The starting design was an antibody Fv modelled against a kininogen-type cystatin domain of kininogen from Atlantic salmon (Salmo salar).

Target sequence: CDDKDVEAAVDLALVKYNQKLPYGNQLALYQILESSKAQNDSCTQYFVEFNSRVTDCPAGGDKVWRDCDYLPTGNKVPRPCKATVHMSETDKKVLAVFCDPVEAP

Starting design: VH: EVQLVQSGAEVKKPGSSVKVSCKASGGSISNYPISWVRQAPGQGLEWMGGIDTILGTANYAQKFQGRVTITADESTSTAYMELSSLRSEDTAVYYCARSRAPYSPLSSWGQGTLVTVSS VL: NFMLTQPHSVSESPGKTVTISCTRSSGSFGLGGAYWYQQRPGSAPTTVIYRGDKRPSGVPDRFSGSIDSSSNSASLTISGLKTEDEADYYCQSYDFSLVQWVFGGGTKLTVL

Folding the sequences together gives this model.
Amino acid sequence: CDDKDVEAAVDLALVKYNQKLPYGNQLALYQILESSKAQNDSCTQYFVEFNSRVTDCPAGGDKVWRDCDYLPTGNKVPRPCKATVHMSETDKKVLAVFCDPVEAP
Amino acid sequence: EVQLVQSGAEVKKPGSSVKVSCKASGGSISNYPISWVRQAPGQGLEWMGGIDTILGTANYAQKFQGRVTITADESTSTAYMELSSLRSEDTAVYYCARSRAPYSPLSSWGQGTLVTVSS
Amino acid sequence: NFMLTQPHSVSESPGKTVTISCTRSSGSFGLGGAYWYQQRPGSAPTTVIYRGDKRPSGVPDRFSGSIDSSSNSASLTISGLKTEDEADYYCQSYDFSLVQWVFGGGTKLTVL
Repeated sequence: CDDKDVEAAVDLALVKYNQKLPYGNQLALYQILESSKAQNDSCTQYFVEFNSRVTDCPAGGDKVWRDCDYLPTGNKVPRPCKATVHMSETDKKVLAVFCDPVEAP
Repeated sequence: EVQLVQSGAEVKKPGSSVKVSCKASGGSISNYPISWVRQAPGQGLEWMGGIDTILGTANYAQKFQGRVTITADESTSTAYMELSSLRSEDTAVYYCARSRAPYSPLSSWGQGTLVTVSS
Repeated sequence: NFMLTQPHSVSESPGKTVTISCTRSSGSFGLGGAYWYQQRPGSAPTTVIYRGDKRPSGVPDRFSGSIDSSSNSASLTISGLKTEDEADYYCQSYDFSLVQWVFGGGTKLTVL
């Protein structure tokens, strides 16, 4: 297991988080903070912590987070996210993803 | 359109420090990363470090850790790069550059500041 | 930290196609992507490719970029070479863990 698997896990987590958004704006990656893994013969679970920022892409749109720009206005502080991602040769699944909500002004 | 204007050329002695400024006009440095990139004569581009003006935190390439300090003054829309313990190998053109996000290209570049380190 | 390795120089005739490679030593181009800059003597660099394969407005479509994840490399391809394409080209990638940019060593393109 190497750094590209961690980056893939973070990407999958963030895509899933954004797909589940009912309204508002998508998040894009700011910084990968921590990662760890648990593996057996056929699969690996990744535990990742990362920060994300709100972008100019609306929820429900067809853009992926990498194609979105950070919002220049509003709450700009990176939001902590945590995720658990299951990866095997045949299956990649985000088991959980959570990002802190934007604080009210 | 944001324009980045850097301070003028400097001649320095080995062992001293230099502080180069980078002022934004027609816009702001707030909310955008500012990077510092240098290029020695006949050599390639070398990223030195950058600052996140929202968090006020700077990140430095390992080669420069301990010798470089990058700061920003949002009230004057000016970023600064200070390089200490200068050596002849530090002779270079120093550029500042702005991007919209960490994964966005360095799209606005200053004109460059020549720093010459000689006895 | 990772390093980006480029050939020191490449050359090709007008009208032909050249490919400049950029190999990343660890991690992946995935999230960091690949960025390509053109620099003519005495000028600041300008972006010709960002996030692997995208062109800024004003960059001719004969410039294209790609990433090969199996070899952990990025490529800049210039088709229909013109003498004005003679310049230094730098690849660049971003490290989301360290929040840092890294440049390759640069490639001098000569159009014969």

All structures and changes in binding were computed, not measured experimentally. Binder residues carry the prefix H: (heavy) or L: (light), target residues have no prefix, and numbering is sequential along each chain.

CDR-H3 lay against Tyr70, with H:Arg100 salt-bridged to Asp69, while the other heavy-chain loops reached Tyr30, Lys76 and Pro78. CDR-L1 met the helical residues Lys4, Glu7, Asp11 and Trp65, and CDR-L2 bonded to the Arg66 backbone. CDR-L3 ran along the strand from Leu29 to Ile32. Each mutant was compared with its parent sequence, the best design at that point.

## Mutant 1

H:P102L in CDR-H3 was predicted to be neutral. Leucine preserved the proline's packing against Tyr70 and also reached Tyr30, but the added nonpolar contact brought no net gain. The parent sequence was kept.

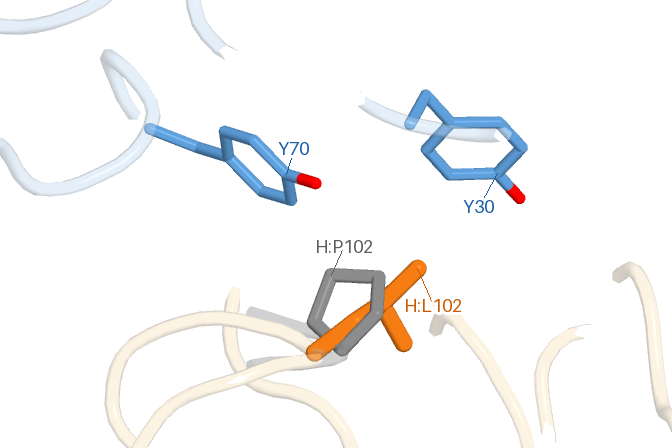
H:P102L near Tyr30 and Tyr70, with the old side chain in gray, the new one in orange and target residues in blue. Throughout, dashed lines are the polar contacts of just the one model drawn; the text counts only contacts that most of the models share.

## Mutant 2

L:F96K in CDR-L3 was predicted to weaken binding and was discarded. Phenylalanine had rested against Leu29 and Ile32 and shared a backbone hydrogen bond with Ile32. Lysine made no lasting contact, and the binder shifted on the target. A charged, flexible side chain probably suited this hydrophobic patch poorly.

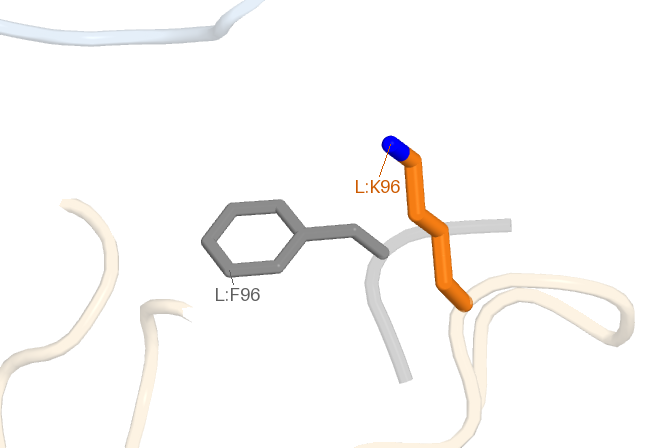
L:F96K, with the old binder superimposed on the new pose and no target residue near enough to draw.

## Mutant 3

With L:S97T in CDR-L3, the modelled interface improved, and the substitution was carried forward. Both residues hydrogen-bonded to Gln31 through their backbone, so the contacts did not explain the gain. The branched threonine may have restricted the loop's flexibility.

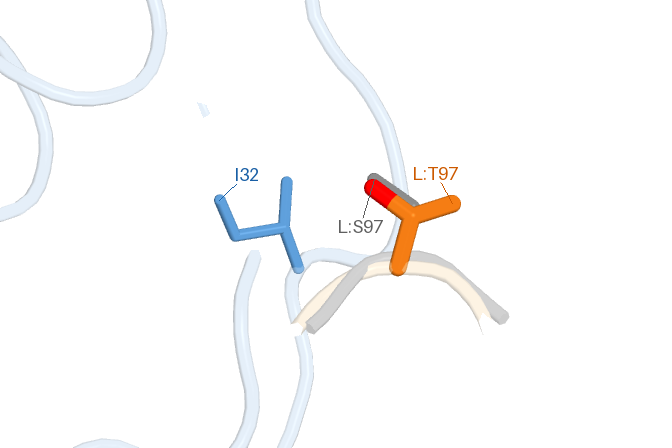
L:S97T beside Ile32.

## Mutant 4

L:F96Y was predicted to be tolerated, without benefit, and was not retained. Tyrosine kept the ring's packing with Leu29, Ile32 and Trp65, maintained the backbone bond to Ile32, and also met Tyr30. The site appeared to accept a hydroxyl on the same aromatic ring.

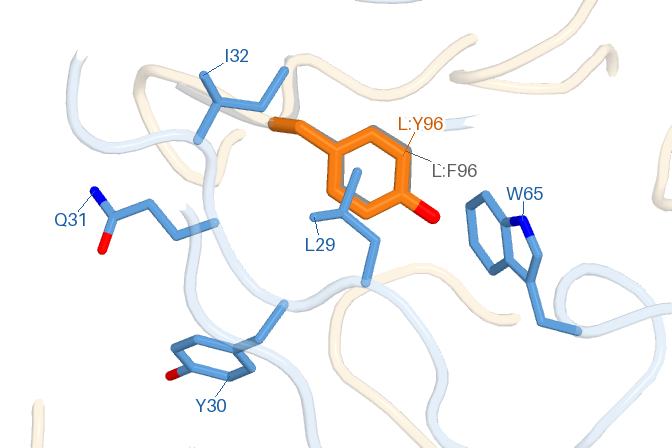
L:F96Y among Leu29, Tyr30, Gln31, Ile32 and Trp65.

## Mutant 5

Together, H:A101L, L:G32N and L:F96N were computed to be highly unfavorable and were dropped. In the parent sequence, H:Ala101 touched Tyr70, L:Gly32 had no stable contact, and L:Phe96 occupied the hydrophobic patch. The mutant could not be placed reliably on the target. Replacing the ring with a small polar amide was a plausible cause, but was not tested alone.

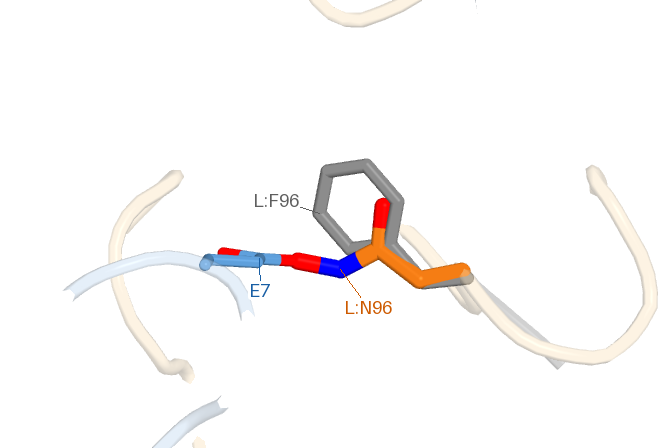
L:F96N and Glu7, with the old binder superimposed on the new pose.

## Mutant 6

The modelled interface deteriorated with L:F96I, so phenylalanine stayed. Isoleucine contacted Glu7, Leu29, Tyr30 and Ile32 but lost the Trp65 packing and the backbone bond to Ile32. Elsewhere, H:Tyr103 lost its contacts with Cys68 and Tyr70. Hydrophobicity alone seemed insufficient to replace the reach and flat shape of the ring.

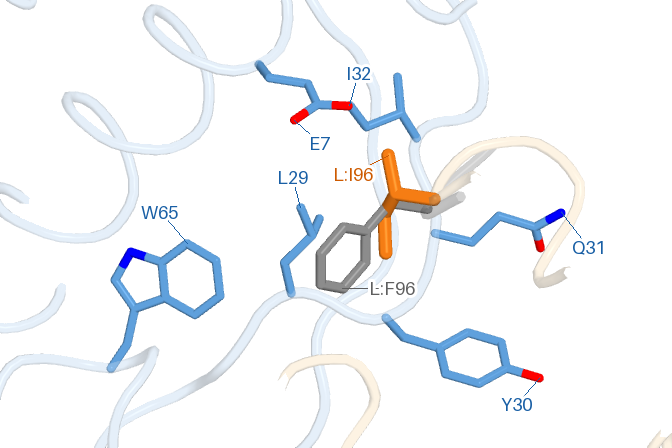
L:F96I with Glu7, Leu29, Tyr30, Gln31, Ile32 and Trp65.

## Mutant 7

H:D52E and H:I54Y in CDR-H2, combined with L:F96W, were predicted to be deleterious and were not kept. H:Glu52 retained the salt bridge to Arg53 and added Tyr30, while H:Tyr54 extended the packing from Lys76 to Val77. L:Trp96 preserved the phenylalanine contacts and added Glu7 and Tyr30. These broader contacts did not account for the decline, and no single substitution could be blamed.

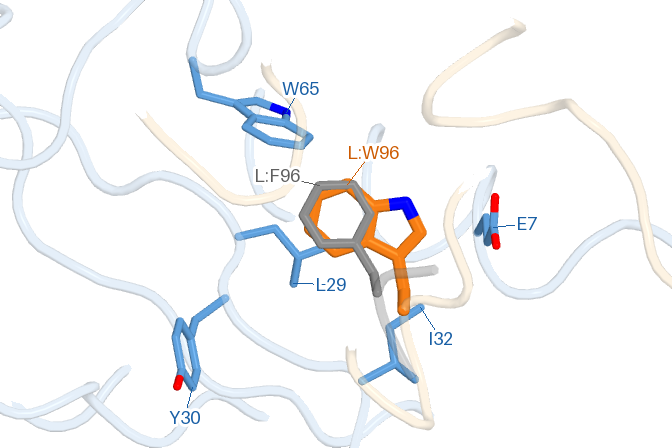
L:F96W with Glu7, Leu29, Tyr30, Ile32 and Trp65.

## Mutant 8

The CDR-L2 charge reversal L:R51E was predicted to weaken binding greatly and was rejected. Arginine had bonded to the Arg66 backbone and lain against Arg66 and Asp67; with glutamate, no dependable binding arrangement emerged. Glutamate cannot donate a side-chain hydrogen bond and was probably repelled by Asp67 and Asp69.

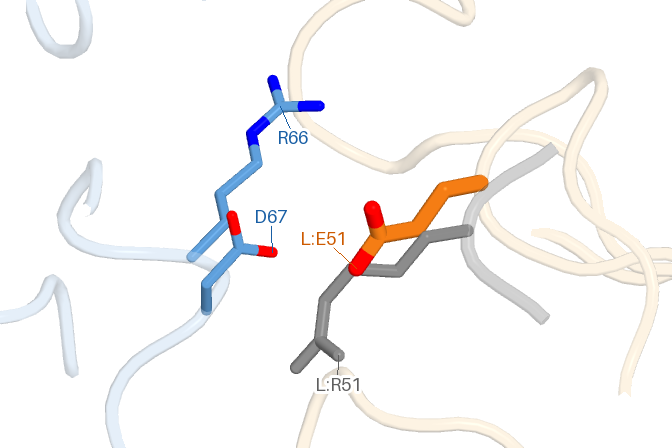
L:R51E with Arg66 and Asp67.

## Mutant 9

L:G30R in CDR-L1 was predicted to be beneficial and entered the parent sequence. Glycine had only grazed Arg66, whereas arginine formed a salt bridge with Asp11. Pairing with this acidic helix apparently outweighed the proximity of the positively charged Arg66.

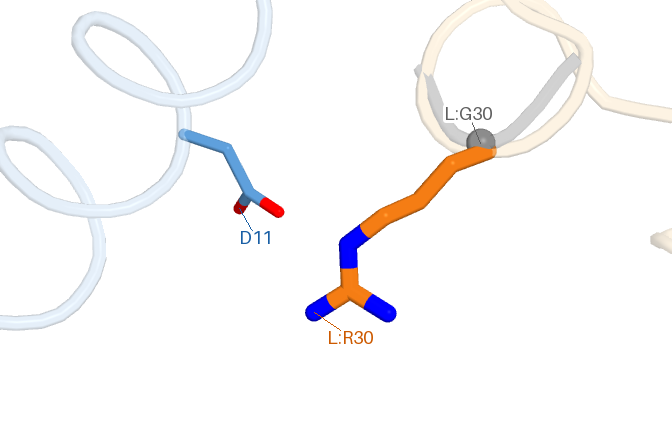
L:G30R beside Asp11.

## Mutant 10

L:V99W in CDR-L3 was computed to be unfavorable, and valine was retained. Tryptophan kept the Gln31 contact, reached Leu33 and hydrogen-bonded to the Ile32 backbone. However, L:Ser28 lost its backbone bond to Glu7, and L:Leu31 came away from Leu29. The bulky ring may have made its contacts at the expense of CDR-L1 positioning.

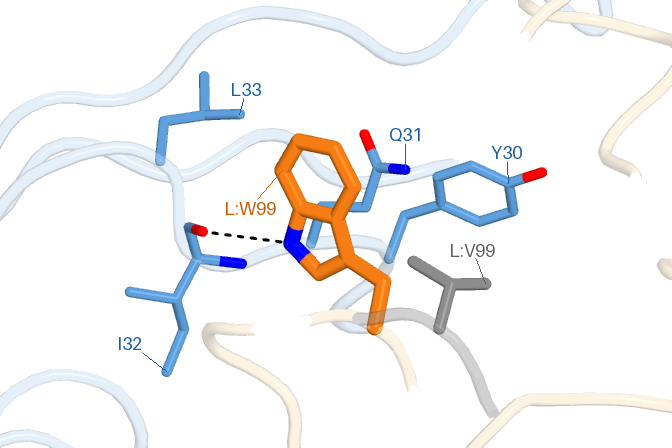
L:V99W with Tyr30, Gln31, Ile32 and Leu33.

## Mutant 11

The combination of H:Y103W, L:R51K and L:F96H was predicted to be severely damaging and was discarded. H:Trp103 stayed on Tyr70 but exchanged the Ala28 contact and Cys68 hydrogen bond for packing with Arg66 and Cys68 and a bond to Tyr70. L:Lys51 moved from the Arg66 backbone to those of Asp67 and Cys68 and paired with Asp69, while H:Arg100 lost its own Asp69 bridge. L:His96 kept the backbone bond but packed only against Leu29. Poorer hydrophobic packing and competition for Asp69 may both have contributed.

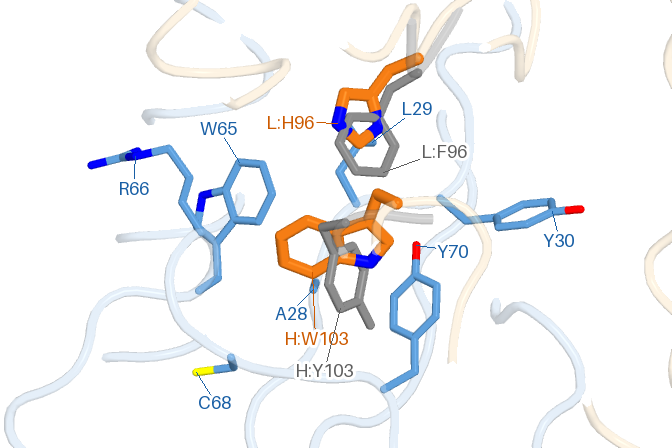
H:Y103W and L:F96H with Ala28, Leu29, Tyr30, Trp65, Arg66, Cys68 and Tyr70, the old binder superimposed on the new pose.

## Mutant 12

With H:P102M, L:S26Y and L:K54N, the modelled interface deteriorated, leaving the parent sequence in place. Methionine only brushed Tyr30 and Tyr70, where proline had rested against Tyr70. L:Tyr26 gained packing and a hydrogen bond with Asp2, and L:Asn54 lost the lysine's marginal contact with Asp67. Removing a positive charge near this acidic residue may have been costly, but the effects were not separated.

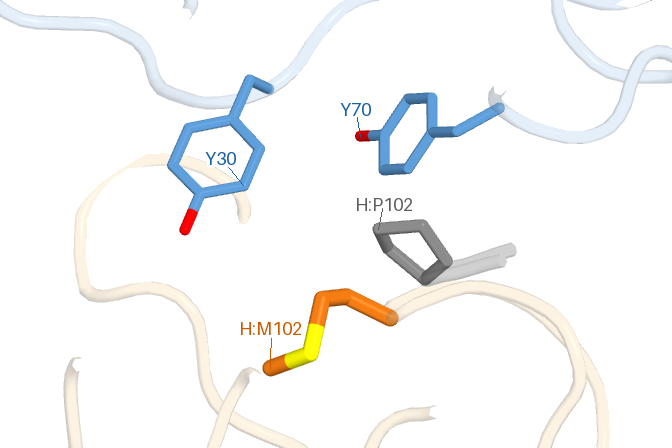
H:P102M near Tyr30 and Tyr70.

## Mutant 13

L:F96Y, now in a parent sequence containing L:Arg30, was again predicted to be neutral and was not adopted. Tyrosine reproduced the phenylalanine contacts and added Tyr30, supporting the view that the two were interchangeable here.

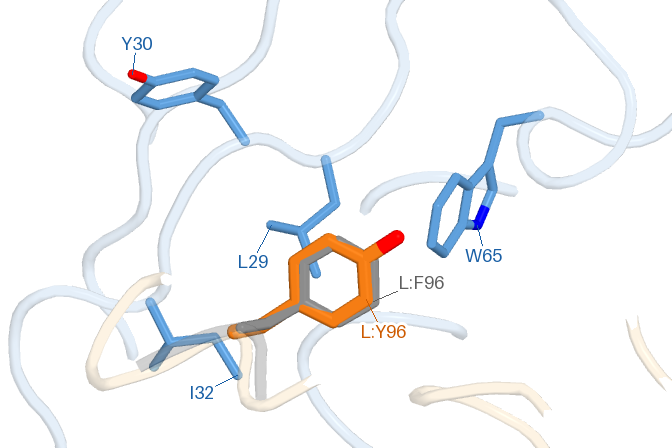
L:F96Y with Leu29, Tyr30, Ile32 and Trp65.

## Mutant 14

H:P102I, L:L31I and L:F96L were jointly predicted to be strongly deleterious and were rejected. The binder's placement became too uncertain to assign contacts. Previously, H:Pro102 had met Tyr70, while L:Leu31 and L:Phe96 had both packed against Leu29 and Trp65. Reshaping both light-chain residues may have disrupted this shared hydrophobic cluster.

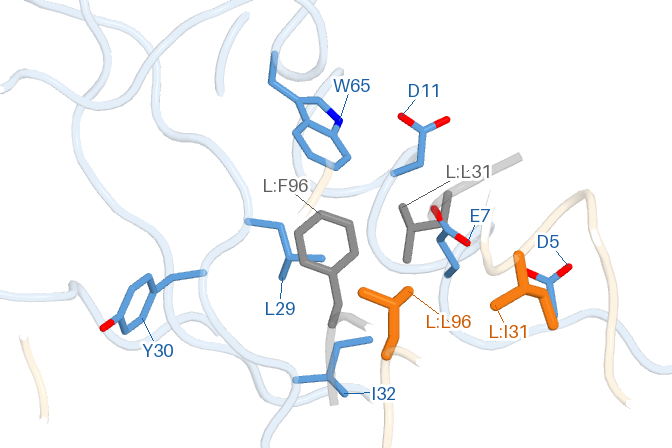
L:F96L and L:L31I with Asp5, Glu7, Asp11, Leu29, Tyr30, Ile32 and Trp65.

## Mutant 15

H:A101R, H:P102I and L:G32S together were predicted to strengthen binding, and all were carried forward. H:Ala101 had no persistent contact in this parent sequence. Arginine in its place formed a salt bridge with Asp69, bonded to the Arg66 and Cys68 backbones, and lay along Cys68, Asp69 and Tyr70. H:Ile102 gave up the Tyr70 packing and only skimmed Tyr30, and L:Ser32, like glycine, made no stable contact. The arginine's fit to an acidic loop was the likeliest explanation, although no mutant isolated it.

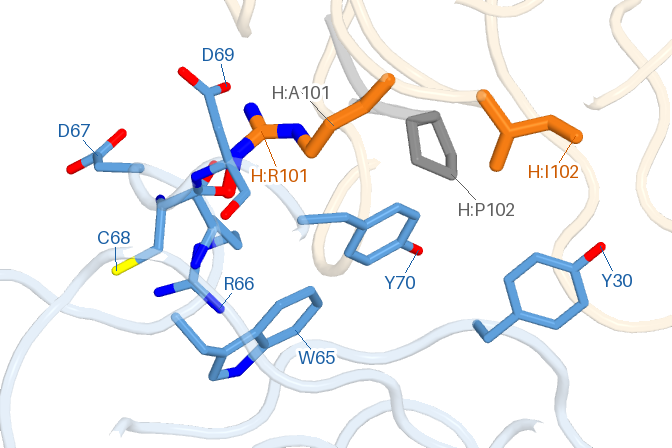
H:A101R and H:P102I with Tyr30 and the segment from Trp65 to Tyr70.

## Mutant 16

H:Y103V in CDR-H3 left the modelled interface about as favorable as before and was not retained. Valine lost the tyrosine's packing with Trp65 and Tyr70, while H:Ile102 moved onto Tyr70 and H:Ile54 reached Pro72. These adjustments may have compensated for the missing ring.

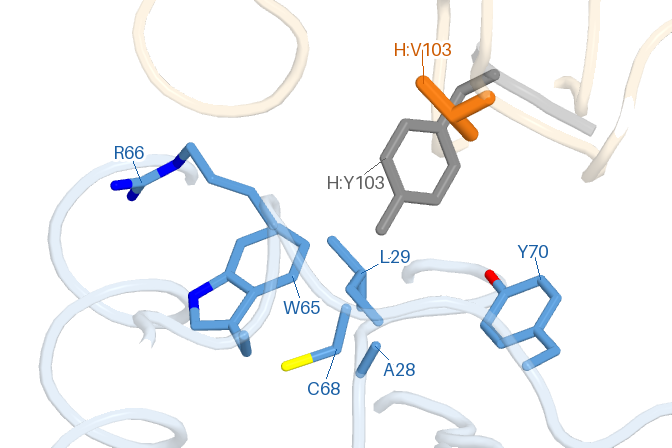
H:Y103V with Ala28, Leu29, Trp65, Arg66, Cys68 and Tyr70.

## Final design and target preferences

The best design was mutant 15, carrying L:S97T, L:G30R, H:A101R, H:P102I and L:G32S. Its interface was modelled with confidence and computed to be far more favorable than that of the starting design.

Final design: VH: EVQLVQSGAEVKKPGSSVKVSCKASGGSISNYPISWVRQAPGQGLEWMGGIDTILGTANYAQKFQGRVTITADESTSTAYMELSSLRSEDTAVYYCARSRRIYSPLSSWGQGTLVTVSS VL: NFMLTQPHSVSESPGKTVTISCTRSSGSFRLSGAYWYQQRPGSAPTTVIYRGDKRPSGVPDRFSGSIDSSSNSASLTISGLKTEDEADYYCQSYDFTLVQWVFGGGTKLTVL

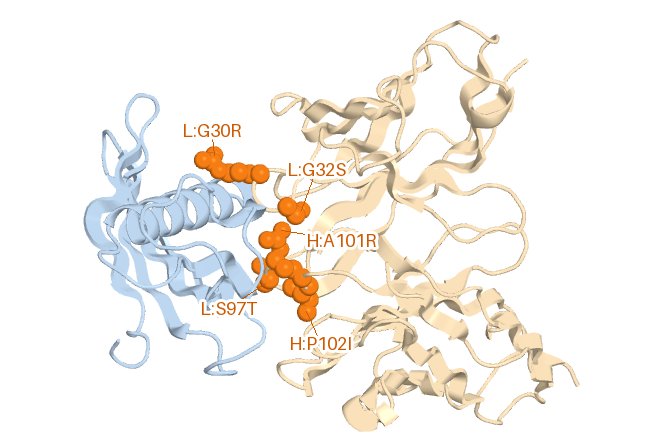
The final complex, with the target in pale blue, the binder in pale orange and side chains that differ from the start as orange spheres.

The predictions favored positive side chains facing the target's acidic surfaces: L:Arg30 at Asp11, L:Arg51 at Asp67, and H:Arg100 and H:Arg101 at Asp69. Single substitutions supported the first two. Arginine appeared well suited because it could pair with carboxylates and also bond to the backbone around Arg66 and Cys68. L:Arg24 with Glu7 and H:Asp52 with Arg53 extended the charge complementarity.

At the patch formed by Leu29, Ile32 and Trp65, the predictions favored phenylalanine or tyrosine at L:96, with its backbone bond to Ile32 intact and L:Leu31 alongside. Threonine was preferred over serine at L:97, and compact valine over tryptophan at L:99. H:102 and H:103 were more permissive, each tolerating an aliphatic replacement.

The changes to avoid, by these predictions, were an acidic residue at L:51, lysine or isoleucine at L:96, and a bulky ring at L:99. Enlarging side chains simply to add contacts did not reliably improve the modelled interface.